The target is a ferredoxin from Cellvibrionales.

Target sequence: MIFHQVIELTKLANNKASVANLNGNEILVGVTNKGYFAVENNCPHQNKPLCGGRIRHGHISCPVHGMRFNLETGSPVGQLTNKSIKVYDARVNGDWLEVGELDE

Starting nanobody, numbered sequentially along the chain: QVQLVESGGGLVRTGGSLRLSCAASGSDASGFRMKWYRQAPGLQREWIATIFSDGSTKYASSVEGRFTGSRENEETVYLYLNNLEPEDTAVYYCEVRDNMFGVSYWGQGTQVTVSS

Predicted complex (target, then binder):
Amino acid sequence: MIFHQVIELTKLANNKASVANLNGNEILVGVTNKGYFAVENNCPHQNKPLCGGRIRHGHISCPVHGMRFNLETGSPVGQLTNKSIKVYDARVNGDWLEVGELDE
Amino acid sequence: QVQLVESGGGLVRTGGSLRLSCAASGSDASGFRMKWYRQAPGLQREWIATIFSDGSTKYASSVEGRFTGSRENEETVYLYLNNLEPEDTAVYYCEVRDNMFGVSYWGQGTQVTVSS
Repeated sequence: MIFHQVIELTKLANNKASVANLNGNEILVGVTNKGYFAVENNCPHQNKPLCGGRIRHGHISCPVHGMRFNLETGSPVGQLTNKSIKVYDARVNGDWLEVGELDE
Repeated sequence: QVQLVESGGGLVRTGGSLRLSCAASGSDASGFRMKWYRQAPGLQREWIATIFSDGSTKYASSVEGRFTGSRENEETVYLYLNNLEPEDTAVYYCEVRDNMFGVSYWGQGTQVTVSS
């Protein structure tokens, strides 16, 4: 289990995504009433950035087509055939949000 | 503070089955994502399953098809271990992530021993 510091907690706002870097990859990080999250900054529909998407009820909307993804599981909402977004494991350590691979 | 208690371990023969449980308690122990890990003697801890807050699941390839996780309720998850092999012998741990503070809690583990 390897975690990396990606952003100070003071930079996070509730229901707002912040762009951070994890080993050269852009990710979105933040906090909701369902907890801290870390996801890839890519909507699988047309591979457009997910940043700028609206966060409501633990989901983020893709700014291009409004497709919603669960920030905990990465799953798309409903019975759509589109792919999930990658989800990372996010934890607090001191003043930092740390991010690692979910499946480790 | 969250407290985790694993249970359901024991000794079984190859091909046997067990059900493990992980129960979380405390003022903040509600609907958390829970993960199962195992650690065999002399090896590093291995992730084996995640049970998300909505009950959906994800598995390591080493156990997929044999192990099934499920969420009983906001505080309790199960891990069904089927078709057990001696290589599954390990201490099994659950981990939960606190929603409010992003902090992990671990149980003390439950021993699973699979005899040939």

All structures and binding effects described here are computed, not measured.

The first variant combines p.Phe52Met and p.Lys58Leu in the binder's CDR2. Phe52 rests against target Glu72, Thr73 and Leu102, while Lys58 lies against target Asp103 and forms a salt bridge with it. The variant is predicted to bind far worse than the starting design, which remains the running best. No reliable pose emerges. Losing the ring, the charge or both could be responsible.

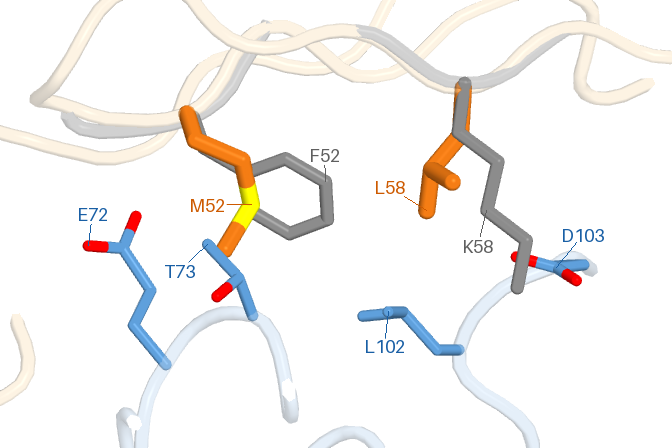
p.Phe52Met and p.Lys58Leu laid onto the earlier pose, with old side chains gray, new ones orange, and target Glu72, Thr73, Leu102 and Asp103 blue. The close-ups each come from a single predicted structure, whose polar contacts are dashed; the text follows the consensus of the predictions, so the two can differ.

The mutation p.Arg97Leu replaces a CDR3 arginine that pairs with target Asp89, hydrogen-bonds to the Ala90 backbone and leans on Arg91. In its presence, predicted binding is greatly diminished. Leu97 merely touches Asp89. Binder Arg33 finds additional contacts, but these apparently cannot make up for putting a hydrocarbon beside a carboxylate.

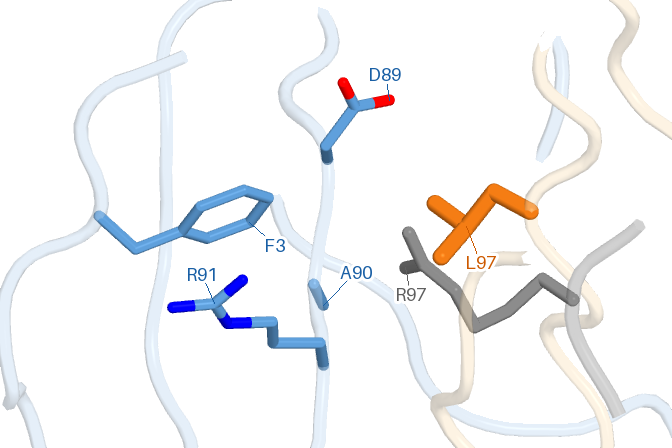
p.Arg97Leu with target Phe3, Asp89, Ala90 and Arg91.

In CDR2, p.Ser56Arg lengthens a residue that only grazes target Thr73. Checked in silico, this looks like a major downgrade. Arg56 hydrogen-bonds to target Ser75 and the Thr73 backbone, and binder Asp54 also reaches those residues. However, binder Phe52 and Ser53 lose contacts with target Glu72, and Asn99 leaves target Lys34. The new bonds seem to come at the expense of a better fit.

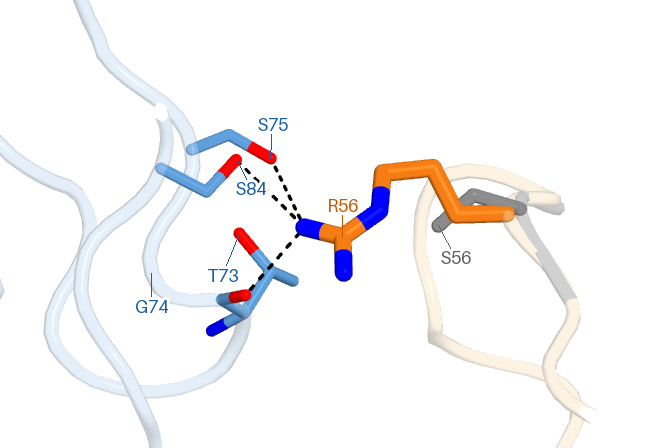
p.Ser56Arg near target Thr73, Gly74 and Ser75, with the old binder laid onto the new pose.

The p.Asn99Phe variant puts a ring in CDR3, where Asn99 sits against target Lys34. The takeaway is that predicted binding deteriorates sharply. Phe99 still touches Lys34 and also reaches target Gly35, so the contacts do not explain the drop.

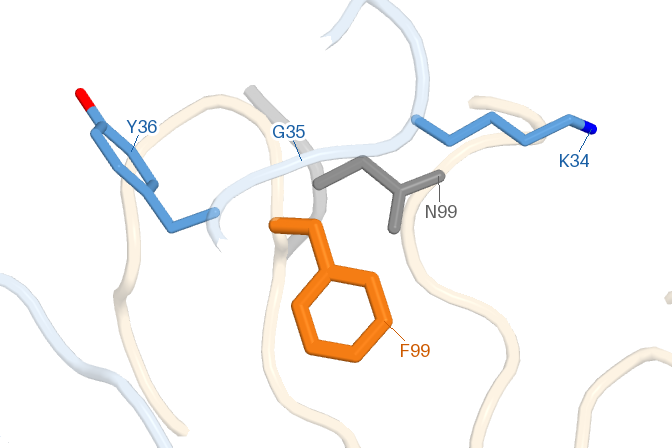
p.Asn99Phe with target Lys34, Gly35 and Tyr36.

At the same position, p.Asn99Glu offers an acid in place of the amide next to target Lys34. Compared with the running best, this variant is predicted to bind far worse. Glu99 forms no salt bridge with the lysine and instead makes a backbone-to-backbone hydrogen bond with target Tyr36. Added negative charge may be unwelcome on this largely acidic face of the target.

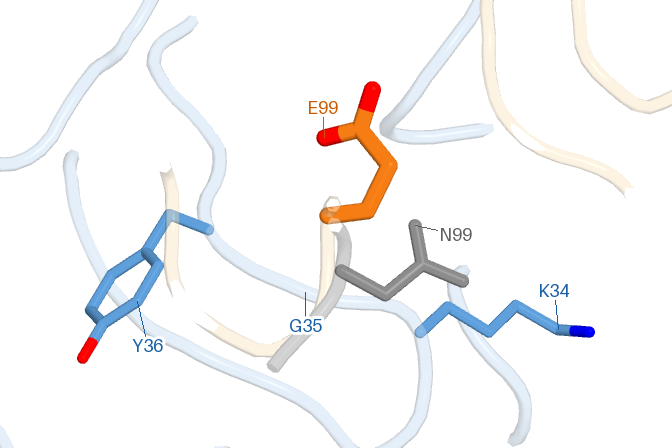
p.Asn99Glu with target Lys34, Gly35 and Tyr36.

The mutation p.Phe52Leu shrinks the CDR2 side chain that spans target Glu72, Thr73 and Leu102. For predicted binding, it is harmful. Leu52 retains only Thr73. Elsewhere, binder Lys35 gains a bond to the target Glu104 backbone and the CDR3 contacts shift. Leucine is probably too small to cover the patch that the flat ring covers.

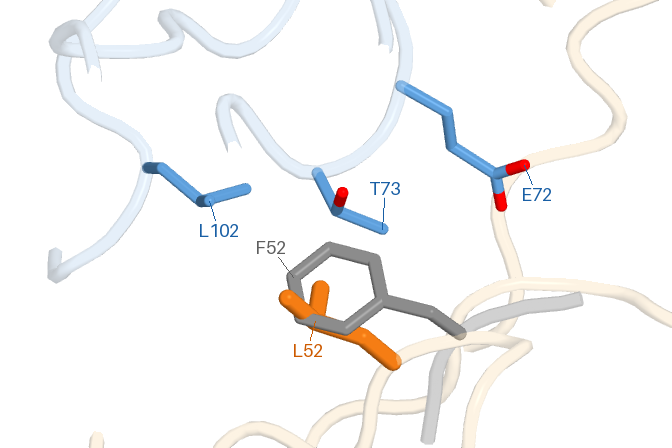
p.Phe52Leu with target Glu72, Thr73 and Leu102.

With p.Gly102Asp, a side chain is added to the CDR3 glycine whose backbone hydrogen-bonds to that of target Val92. This variant is expected to bind much worse, and the model cannot place it with confidence. A carboxylate may be hard to accommodate so close to the target strand, with target Glu98 nearby.

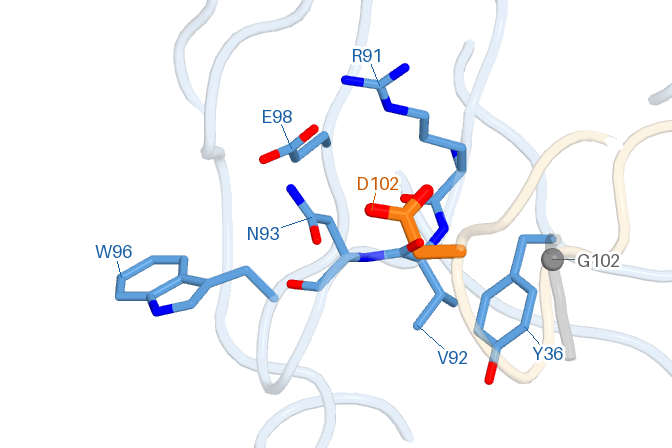
p.Gly102Asp laid onto the earlier pose, with target Tyr36, Arg91, Val92 and Glu98.

The p.Arg97Asn variant puts a short amide in place of the CDR3 arginine that engages target Asp89, Ala90 and Arg91. With this mutation, computed binding appears severely diminished. No dependable pose is found. Together with the leucine result, this suggests that the site needs arginine's reach and charge, and that polarity alone is insufficient.

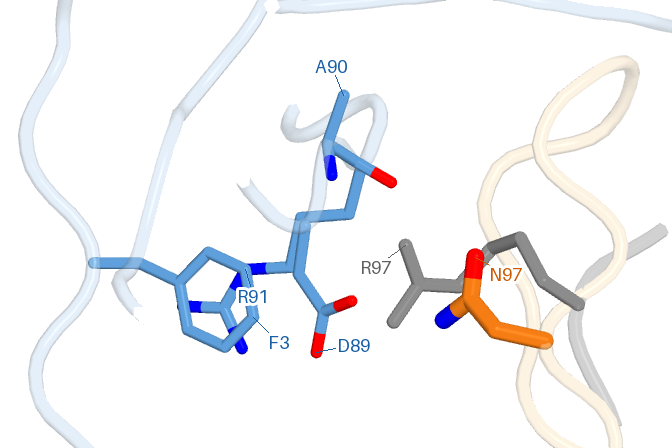
p.Arg97Asn with target Phe3, Asp89, Ala90 and Arg91.

In CDR1, p.Arg33Phe replaces another salt-bridge partner of target Asp89. In silico, it looks like a steep downgrade. The complex has no well-defined pose. Binder Lys35 and Arg97 are still available to the aspartate, so the cluster of positive charges appears to have little redundancy.

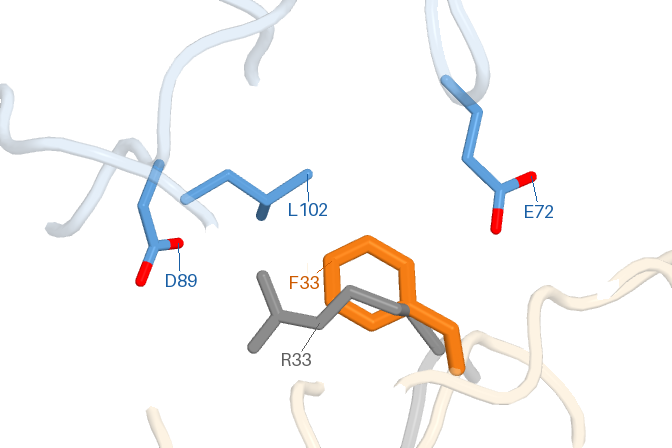
p.Arg33Phe with target Glu72, Asp89 and Leu102.

The mutation p.Lys58Arg changes the basic group in CDR2 that lies against target Asp103 and pairs with it. Here predicted binding improves, and the variant becomes the running best. Arg58 keeps the salt bridge, and its broad guanidinium group may meet the carboxylate more favorably. CDR3 also adjusts, which could contribute: binder Asn99 bonds to the backbone of target Tyr36, and binder Met100 takes over the contact with target Lys34.

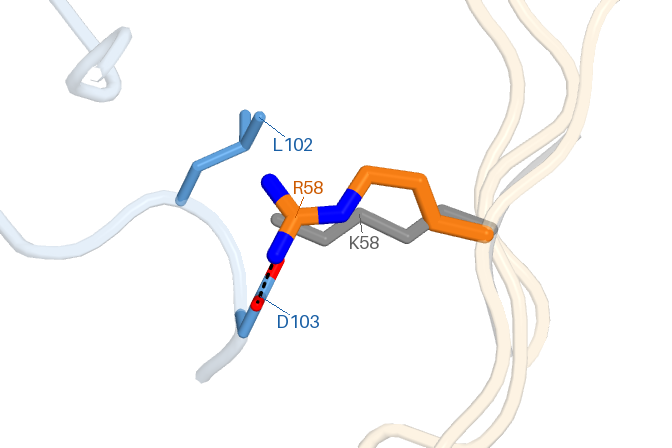
p.Lys58Arg with target Leu102 and Asp103.

On the Arg58 background, p.Ser53Lys alters a CDR2 serine that hydrogen-bonds to target Glu72 through both backbone and side chain. Next to the running best, it is predicted to bind far worse. Its placement on the target is uncertain. Although lysine complements glutamate in charge, it is probably too long for the close approach that serine allows.

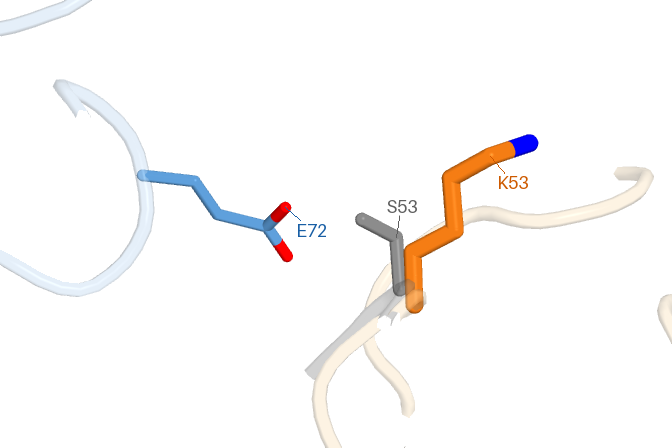
p.Ser53Lys laid onto the earlier pose, with target Glu72.

The p.Gly102Ser variant adds a small, neutral side chain where the CDR3 backbone bonds to target Val92. For modelled binding this is beneficial, and Ser102 joins Arg58 in the running best. Ser102 rests on Val92, while binder Phe101 takes over the backbone bond and settles against target Gly35 and Tyr36. Binder Asn99 and Met100 give up their contacts. The gain plausibly comes from this rearrangement, which brings an aromatic ring into the interface.

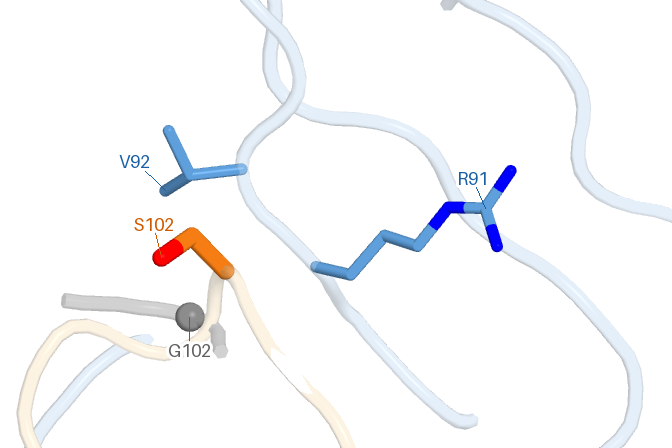
p.Gly102Ser with target Arg91 and Val92.

In CDR1, p.Gly31Phe enlarges a residue with no lasting target contact. The variant is predicted to bind worse. Phe31 finds no partner either, and binder Arg58 loses a hydrogen bond that it makes to the target Thr73 backbone in the running best. The effect is presumably indirect, perhaps through the shape of the loop.

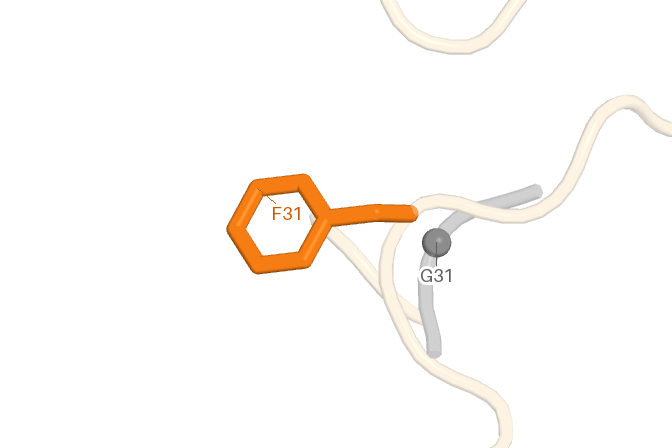
p.Gly31Phe, with no target residue close enough to be drawn.

The mutation p.Phe101Asp replaces the CDR3 residue that now lies on target Gly35 and Tyr36 and bonds to the Val92 backbone. In its presence, predicted binding is diminished. Asp101 makes no persistent contact, and even the backbone bond is gone. The ring probably holds this part of the loop against the target in a way that a small, charged group cannot.

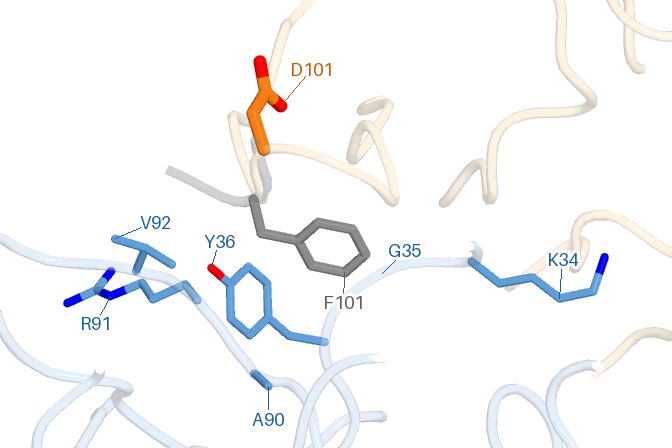
p.Phe101Asp with target Gly35, Tyr36 and Val92.

The p.Lys35Arg variant keeps the charge of a CDR1 lysine that pairs with target Asp89, touches Leu102 and hydrogen-bonds to the backbones of Leu102 and Glu104. Computationally, it looks like a large downgrade. No trustworthy pose results. Lysine's compact tip seems to fit among these partners where a wider guanidinium does not, in contrast to the same exchange at binder position 58.

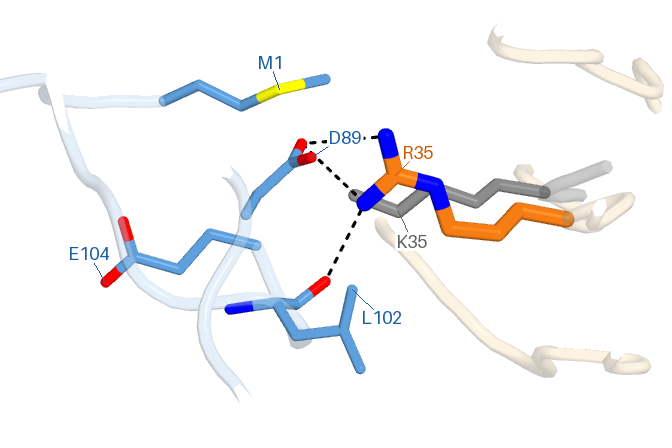
p.Lys35Arg with target Met1, Asp89, Leu102 and Glu104.

The pair p.Asn99Leu and p.Ser102Gly changes CDR3 at Asn99, which currently has no stable target contact, and at Ser102, which rests on target Val92. The takeaway is that predicted binding improves, making this the running best. Gly102 recovers its backbone bond to Val92, Leu99 bonds to the target Tyr36 backbone, and binder Met100 lies against target Asn33 and Lys34. Binder Phe101 leaves target Gly35 and Tyr36, and Arg58 loses its bond to target Thr73.

This variant differs from the earlier p.Lys58Arg design only by Leu99, which suggests that leucine helps when position 102 is glycine. The Tyr36 bond cannot be the whole reason, since Asn99 and Glu99 can also form it. A medium-sized nonpolar side chain may simply suit this loop conformation.

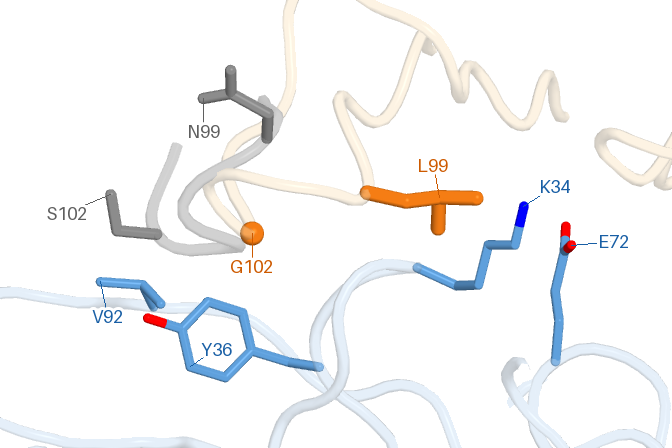
p.Asn99Leu and p.Ser102Gly near target Lys34, Tyr36 and Val92, with the old binder laid onto the new pose.

The best design overall carries p.Lys58Arg and p.Asn99Leu. It has a confidently modelled interface and is predicted to bind far better than the starting nanobody.

Final sequence: QVQLVESGGGLVRTGGSLRLSCAASGSDASGFRMKWYRQAPGLQREWIATIFSDGSTRYASSVEGRFTGSRENEETVYLYLNNLEPEDTAVYYCEVRDLMFGVSYWGQGTQVTVSS

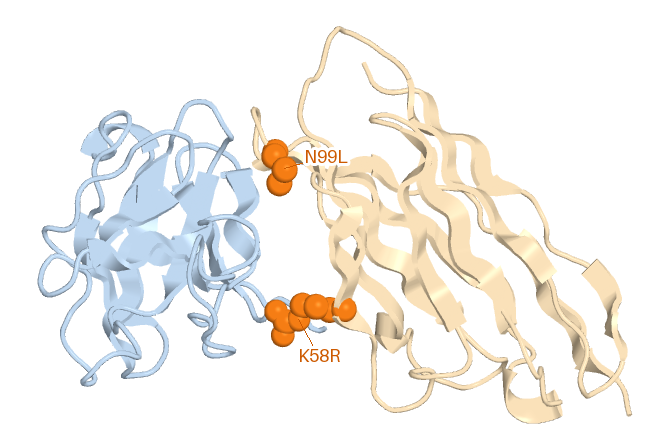
The final complex, with the target pale blue, the binder pale orange and the side chains changed by p.Lys58Arg and p.Asn99Leu as orange spheres.

Against this ferredoxin, the predictions favor positive side chains of the right shape at its acidic residues: binder Arg33, Lys35 and Arg97 around target Asp89, and binder Arg58 at target Asp103. They also favor an aromatic ring at binder position 52, covering target Glu72, Thr73 and Leu102, with a small serine at 53 to bond to Glu72. The binder's framework residues Tyr37, Trp47 and Trp106 contact the target's termini at Met1, Asp103 and Glu104, although no variant tests them.

In CDR3, the preferred arrangement has Leu99 and Gly102 making backbone bonds to target Tyr36 and Val92, with binder Met100 against target Asn33 and Lys34. Ser102 with Phe101 at the interface is a somewhat less favored alternative. The predictions argue against acids at binder positions 99, 101 and 102, phenylalanine at 31 or 99, long basic side chains at 53 or 56, and any of the tested replacements around target Asp89, even one that preserves charge.